# Editing a minibinder against a 2'-5' RNA ligase

The target is a 2'-5' RNA ligase from Streptomycetaceae: MRTIELTCDPAFDRAVRTVWRTLADGGVDSLADNPHPAHRPHLTLAVCGDLGPERLAEAEELLAGALPLEVRLSGLLSFSARSRRRVLAWGVVPGPALIDLHRELWRLLAAEPDPNPLYLPGRWMPHLGLTRRVEPDGLTLAHRLLGRHPDLTGVFDGARSFDSNTQSTRDFFI

The starting binder has 65 residues: GYTVKVKKYPEGDYILYIITIIDDDSDDETIIYFYDDKNDKPPELDSYFAVYNKEIREKIRKLLQ

In silico complex, binder last:
């Protein structure tokens, strides 16, 4: 699978990693300890089976024109995963600029193979990941550790494509 | 389509909202958790949610009224 992702400015990145660390220190399998060297907080805009080099170049140009982008994080989302596990994430409020960027990106990607339907306009629930796949007890613990989770304003100042088969990234010039 | 449920829990000066969204075709479940101040008005969807799907937002809006 190949993705197109927004990446956080330094302050936003640190704020998300602080939440990851809080969860990990409390015993939740958070994203804090992912060993991949390119691992960082990100917002996934699109997932396809593959992304051709022409479409990647067009996406890069679109994203260069749309970034930096200020967003607000608000609320927590829990998604179904395998074996009754769940993933917890921080919700991203879909303001007009983000909605417009997402729609325009998918116009560029309309012919790409095997789009993940959860990322298409109309189904996408924008979020930043907080945990790996956790059991119900881990999810309960995560909610206790986070408590009344305050809103956060952050800036996306970068973008990249990630290939899950090769575990490689292509950083876009913004 | 989607099945949507809303639960409210008073917690001090806040209300915890728990919104369950079930995709009727896949049975995939998404749960949204957020806090809003206790006041006379329902939460504004445009201010709080990582959801812009029209069917889901309208169902949430009706349940919050």
């Amino acid at each position: 699978m190949r993705t197109i992702e927004l990446t956080c400015d330094p302050a936003f990145d640190r704020a998300v990693r602080t939440v990851w660390r809080t969860l990990a220190d409390g015993g939740v399998d958070s994203l804090a300890d992912n060993p991949h060297p390119a691992h960082r907080p990100h917002l996934t805009l699109a997932v396809c089976g593959d992304l051709g080099p022409e479409r990647l170049a067009e996406a890069e140009e679109l994203l260069a024109g749309a970034l930096p982008l200020e967003v607000r994080l608000s609320g927590l989302l829990s998604f179904s995963a395998r074996s009754r596990r769940r993933v917890l994430a921080w919700g991203v409020v879909p303001g007009p600029a983000l909605i417009d960027l997402h729609r325009e990106l998918w116009r560029l990607l309309a012919a790409e193979p095997d789009p993940n339907p959860l990322y298409l306009p109309g189904r996408w629930m924008p979020h930043l990941g907080l945990t790996r796949r956790v059991e119900p007890d881990g999810l309960t613990l995560a909610h206790r550790l986070l408590g009344r989770h305050p809103d956060l304003t952050g800036v996306f100042d970068g973008a990249r494509s990630f290939d899950s088969n090769t575990q490689s990234t292509r950083d876009f010039f913004i | 389509g989607y099945t949507v449920k809303v639960k409210k829990y008073p917690e001090g000066d806040y209300i915890l909202y728990i919104i369950t969204i079930i995709d009727d075709d896949s049975d995939d479940e998404t749960i949204i958790y957020f806090y809003d101040d206790k006041n006379d008005k329902p939460p504004e969807l445009d201010s709080y949610f990582a959801v812009y799907n029209k069917e889901i937002r309208e169902k949430i809006r009706k349940l919050l009224q």

The binder's third strand runs along a target strand, with binder E29, I31 and Y33 hydrogen-bonding backbone to backbone with target S80, S78 and L76. The binder's helix and following loop meet a largely nonpolar patch around target P94, I99, W124, M125 and P126. Target arginines R72, R86, R123 and R148 border the site.

All structures and binding effects here are model predictions, so experiments might show something different.

## Trial 1: Position 35

The edit is Y to L at position 35, in the binder's third strand, where tyrosine rests against target R148. The predicted consequence is greatly weakened binding, and tyrosine stays. The variant cannot be placed reliably on the target. Perhaps leucine poorly replaces a flat ring beside arginine, but there are no contacts to check this against.

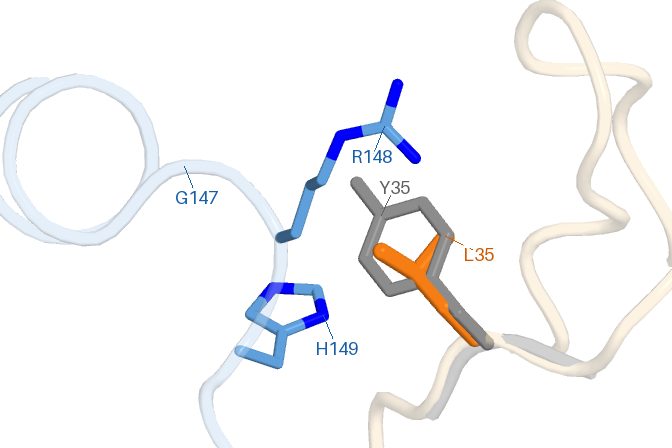
Y to L at position 35 near target G147, R148 and H149, with the old side chain gray, the new one orange and target residues blue. Throughout, dashed lines are the polar contacts of just the one model drawn; some don't hold up in repeat predictions, and the text doesn't count them.

## Trial 2: Position 50

The edit is A to L at position 50, a helix residue nestled against target L77, G91 and P126. When it enters the running best, predicted binding holds steady, and it is not kept. Leucine meets target P94 instead, which binder Y52 leaves, while binder I32 picks up L77. The extra bulk seems only to redistribute contacts.

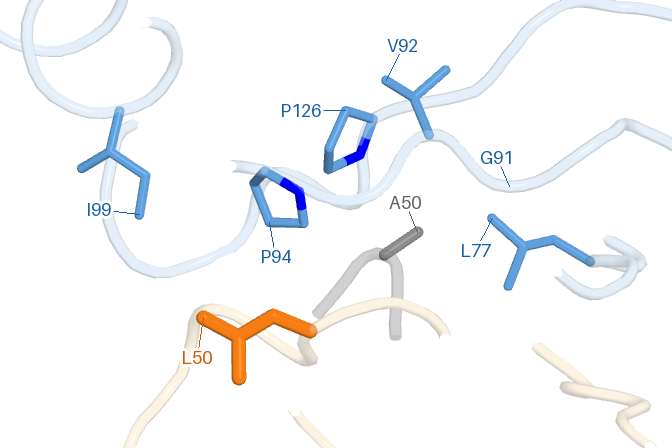
A to L at position 50, with target L77, G91, P94 and P126.

## Trial 3: Positions 31, 34, 35 and 47

The edits are I to M at position 31, F to Y at 34, Y to L at 35 and S to T at 47. The old residues respectively lean on target R86, graze G75, lie against R148 and hydrogen-bond through the backbone to R72. The binder is now predicted to bind less readily, so the set is dropped. The contacts from 31 to R86 and 47 to R72 vanish, though L35 reaches R148. Trial 1 makes leucine a suspect, but the blame cannot be apportioned.

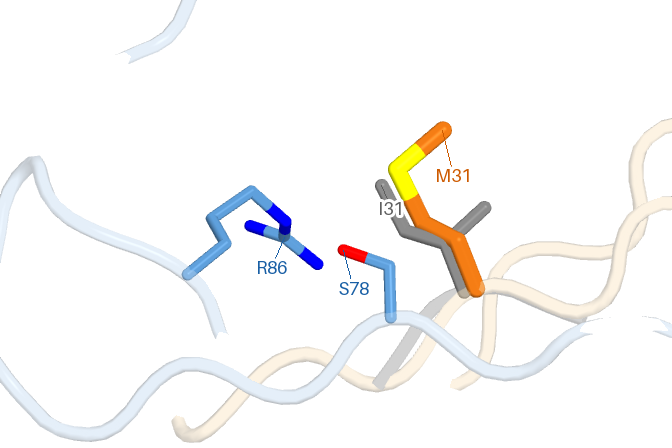
I to M at position 31, with target S78 and R86.

## Trial 4: Position 14

The edit is Y to D at position 14, in the second strand, where the ring touches target R148. It leaves the predicted hold on the target about as it was, and is set aside. Binder D14 and D37 both form salt bridges with R148. These may merely offset the lost ring and the cost of pulling charges from water.

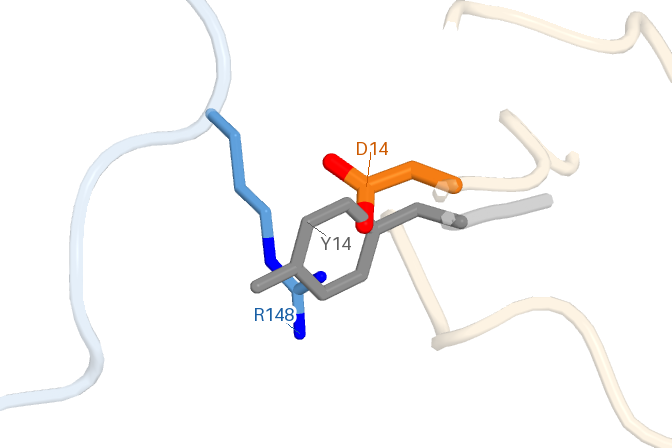
Y to D at position 14, with target R148.

## Trial 5: Position 50

The edit is A to V at position 50, again replacing the alanine beside target L77, G91 and P126. The computed result is preserved binding, and the running best stands. Like leucine, valine moves to target P94, suggesting that larger side chains are accommodated here without reward.

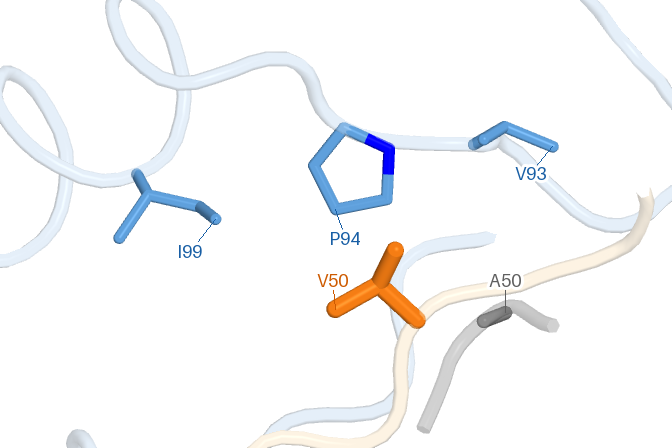
A to V at position 50 near target V93, P94 and I99, with the old binder laid onto the new pose.

## Trial 6: Positions 29, 31, 35 and 51

The edits are E to N at position 29, I to H at 31, Y to R at 35 and V to L at 51. E29 forms a salt bridge with target R86, I31 touches that same arginine, Y35 meets R148 and V51 meets M125. With all four introduced, modelled binding barely changes, and none is kept.

The binder shifts. N29 hydrogen-bonds to target S80 and R86, H31 and R35 retain their predecessors' partners, and L51 reaches I99, W124 and P126. Arginine's flat end may stack on R148 as a ring would, though the other edits could be hiding a cost.

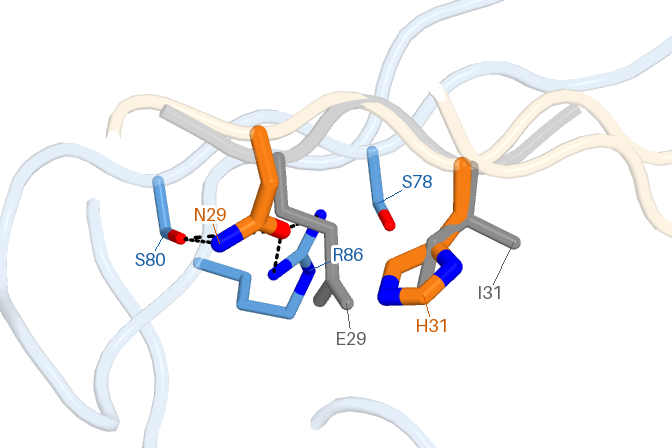
E to N at position 29 and I to H at 31, with target S78, S80 and R86.

## Trial 7: Positions 21, 49, 50 and 52

The edits are I to E at position 21, F to K at 49, A to P at 50 and Y to L at 52. I21 touches target M125, F49 skims V92 to P94, and A50 adjoins L77, G91 and P126. Y52 lies against P94, I99 and W124 and hydrogen-bonds to H102.

The variant is predicted to bind far less readily and is discarded. No dependable bound arrangement emerges. New charges near nonpolar surface and a proline in the helix are both plausible causes.

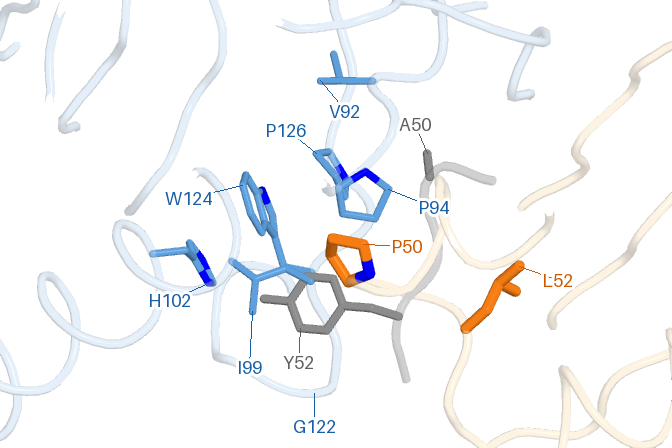
A to P at position 50 and Y to L at 52 near target P94, I99, H102 and W124, with the variant laid onto the earlier design's pose.

## Trial 8: Positions 31, 34, 52 and 53

The edits are I to T at position 31, F to L at 34, Y to D at 52 and N to Q at 53. I31 touches target R86, F34 brushes G75, Y52 covers the P94 patch and N53 bonds to the backbone of G122. Together they leave the predicted hold essentially unchanged and are not adopted. T31 loses R86, D52 trades the patch for a salt bridge with R103, and Q53 bonds to the backbone of W124. New polar contacts may compensate for lost packing.

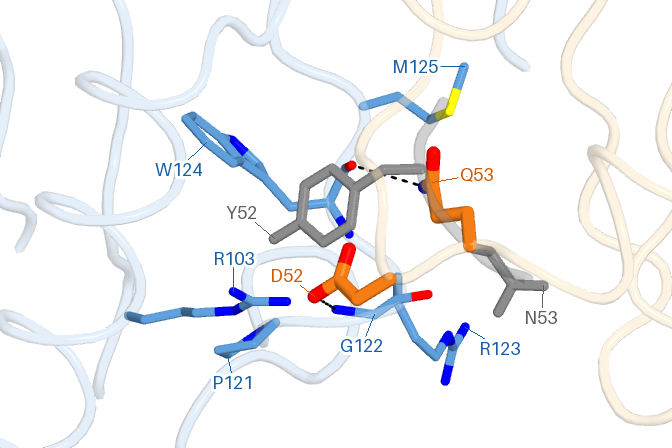
Y to D at position 52 and N to Q at 53 near target R103, G122 and W124, with the old binder laid onto the new pose.

## Trial 9: Position 31

The edit is I to A at position 31, trimming the side chain that touches target R86. The predicted consequence is little change in binding, and isoleucine remains. Alanine loses R86 but keeps the backbone bond to S78, which is probably this position's main contribution.

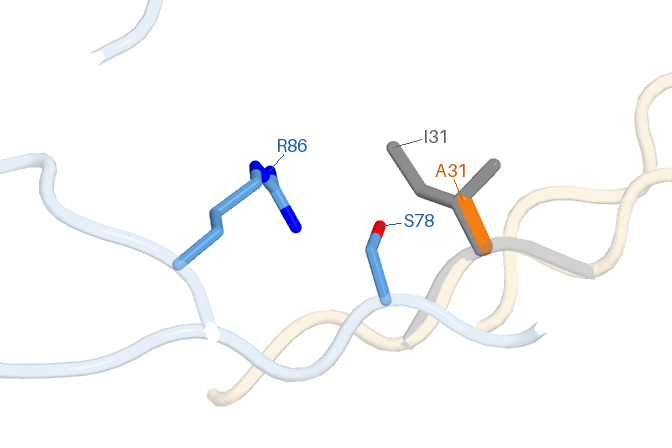
I to A at position 31, with target S78 and R86.

## Trial 10: Position 9

The edit is Y to F at position 9, in the first strand, which has no lasting target contact at this spot. When the hydroxyl is removed, predicted binding improves, and this variant becomes the running best. Phenylalanine also stays clear of the target, so the contacts do not explain the gain.

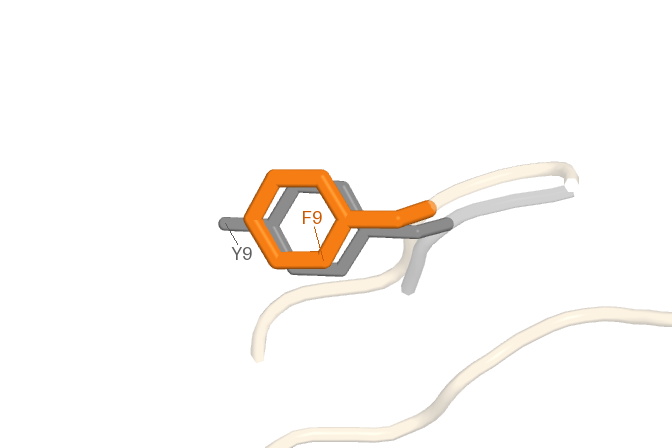
Y to F at position 9, with no target residue close enough to draw.

## Trial 11: Position 31

The edit is I to Q at position 31, putting a polar group where isoleucine meets target R86. The binder is expected to bind much as before, and the edit is passed over. The R86 contact goes and the S78 backbone bond persists, again suggesting that this side chain matters little.

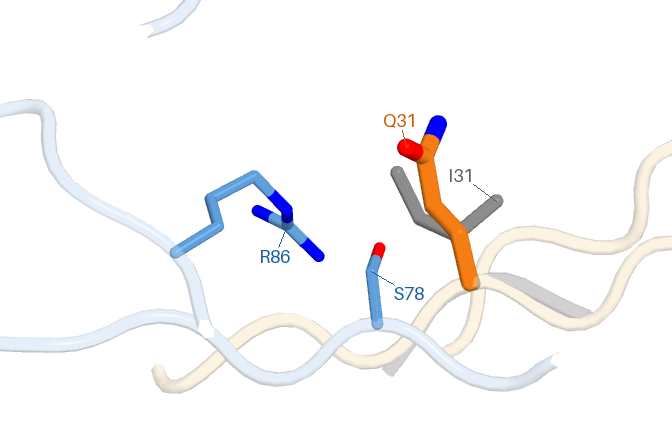
I to Q at position 31, with target S78 and R86.

## Trial 12: Position 48

The edit is Y to M at position 48, in the helix, where tyrosine only grazes target R72 and S74. It leaves the predicted hold tighter and joins F9 in the running best.

Methionine lightly touches target S74, G75, V93 and P94. Binder I32 gains L77, and V51 exchanges M125 for P94 and W124, while the contacts from Y33 to S78 and S47 to R72 disappear. A slimmer, flexible side chain may let the helix and loop settle against the nonpolar patch.

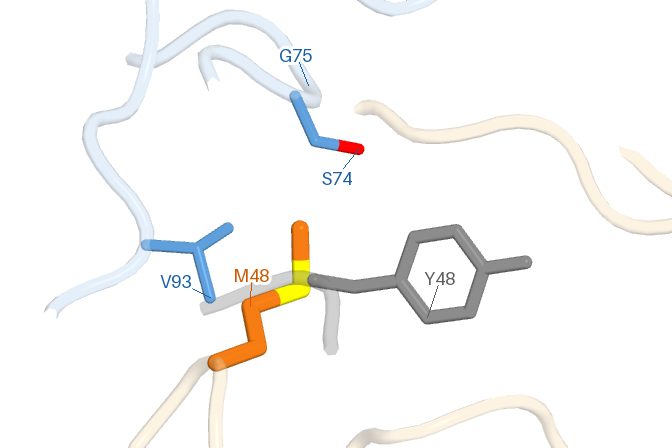
Y to M at position 48 near target S74, G75 and V93, with the old binder laid onto the new pose.

## Trial 13: Position 52

The edit is Y to Q at position 52, whose ring now lies against target M125. The modelled consequence is weakened binding, so tyrosine stays. Glutamine moves to target P94, binder V51 loses P94 and W124, and I32 loses L77. The ring may support the surrounding packing. Aspartate was tolerated in trial 8, but with a new salt bridge and different neighbors.

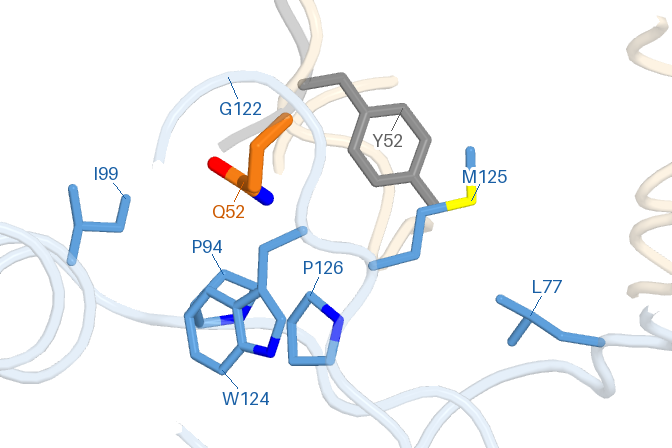
Y to Q at position 52, with target L77, P94, W124 and M125.

## Trial 14: Positions 29, 31, 33 and 53

The edits are E to L at position 29, I to G at 31, Y to V at 33 and N to Y at 53. E29 and I31 engage target R86, Y33 lies against L76 and H143, and N53 bonds to G122. When these enter the running best, predicted binding declines sharply, and all are rejected.

The binder shifts. Its strand pairing survives, but positions 29, 31 and 33 lose those side-chain contacts, and Y53 loses asparagine's side-chain hydrogen bond. Backbone pairing alone seems insufficient, and glycine may also loosen the strand.

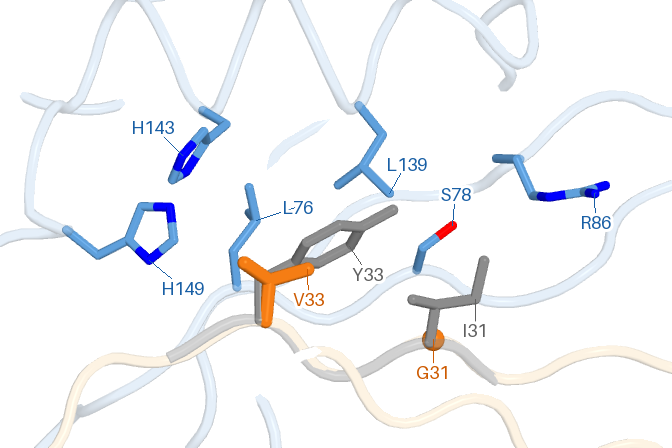
Y to V at position 33 and I to G at 31, with target L76, S78, R86 and H143.

## Trial 15: Position 28

The edit is D to S at position 28, early in the third strand, where aspartate skims target S80 and L118. The binder is now predicted to bind less readily, and D28 is retained. Serine brushes S80 and A81, while binder E29 loses its backbone bonds to the S80 and R86 side chains. Trial 8 lost those too without a net penalty, so the explanation is uncertain.

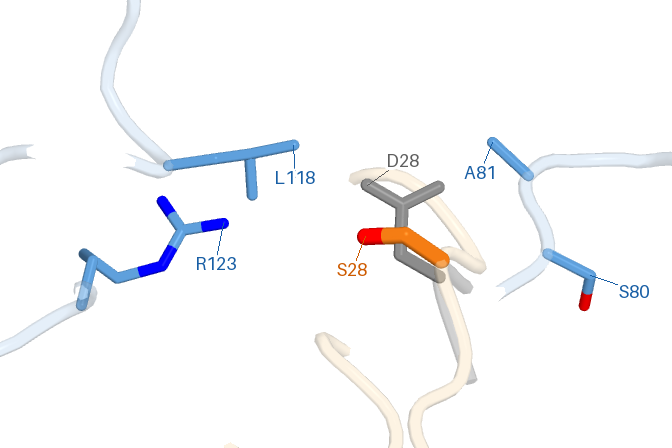
D to S at position 28, with target S80, A81, L118 and R123.

## Trial 16: Position 29

The edit is E to A at position 29, the glutamate paired with target R86. It leaves the computed hold looser and is dropped. The backbone bonds remain, but the salt bridge goes, as does some packing by binder I32 and V51. Given the tolerated asparagine in trial 6, a polar partner for R86 may matter more than charge itself.

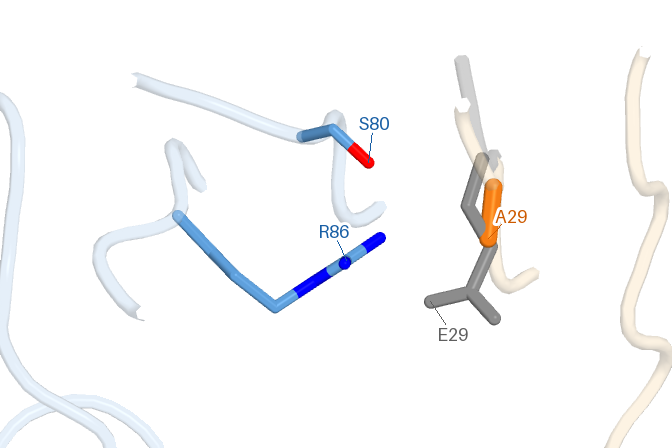
E to A at position 29, with target S80 and R86.

## Trial 17: Positions 7, 16, 46 and 50

The edits are K to E at position 7, L to Y at 16, D to E at 46 and A to S at 50. The first three residues have no persistent target contact, and A50 now just brushes I99. The predicted consequence is strengthened binding, and all four enter the running best.

Y16 grazes target H143, and S50 grazes P94 and I99. Binder Y2 gains a hydrogen bond to R123 and F34 settles against S74 and G75, though V51 loses W124. The benefit may be indirect, and no single edit can claim it.

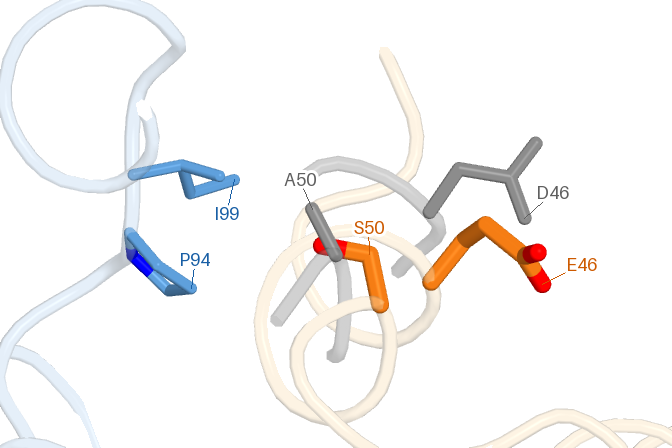
A to S at position 50 and D to E at 46, with target P94 and I99.

## Trial 18: Position 30

The edit is T to I at position 30, a third-strand residue touching target F79. When it is introduced, predicted binding stays about level, and threonine remains. Isoleucine adds target M125, while binder E29 loses its backbone bond to R86, possibly an even trade.

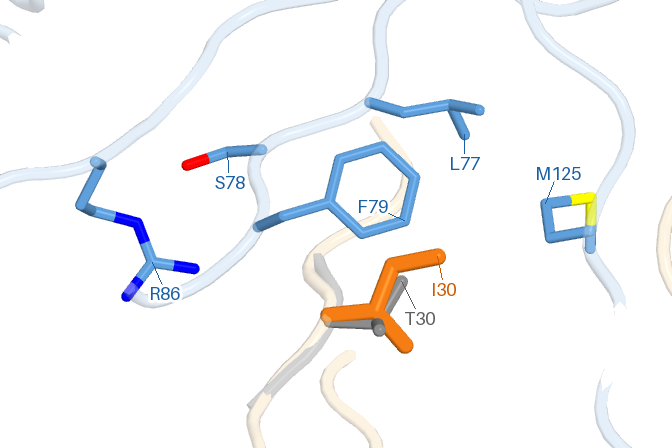
T to I at position 30, with target F79, R86 and M125.

## The final design and what the target wants

The best design overall carries the edits of trials 10, 12 and 17 and is predicted to bind far better than the start: GYTVKVEKFPEGDYIYYIITIIDDDSDDETIIYFYDDKNDKPPELESMFSVYNKEIREKIRKLLQ

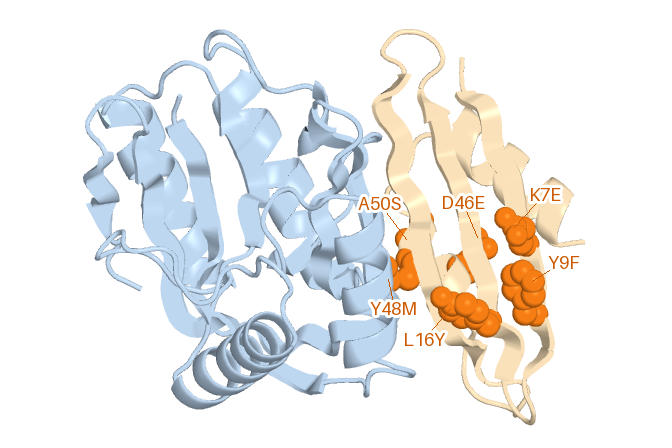
The final complex, with the target pale blue, the binder pale orange and side chains that differ from the start as orange spheres.

The predictions favor a binder strand paired with target S80, S78 and L76 through positions 29, 31 and 33. Position 29 suits glutamate, or perhaps another polar partner for R86, while 31 accepts varied side chains. Tyrosine fits at 35 against R148, and at 33 against L76 and H143, although 33 was never edited alone. Binder T30, I32 and F34 add packing along the target strand, and Y2, Y14, D23 and E44 engage the bordering arginines.

At the nonpolar patch, the predictions favor methionine over tyrosine at 48 and keeping tyrosine at 52, with V51 covering the surface and N53 bonding to G122. Extra nonpolar bulk at 50 earns nothing, whereas phenylalanine at 9 helps from outside the interface.

They argue against leucine at 35, alanine at 29, serine at 28 and glutamine at 52. With less certainty about the individual causes, they also discourage stripping several strand side chains at once, or combining a helix proline with new charges beside the nonpolar patch.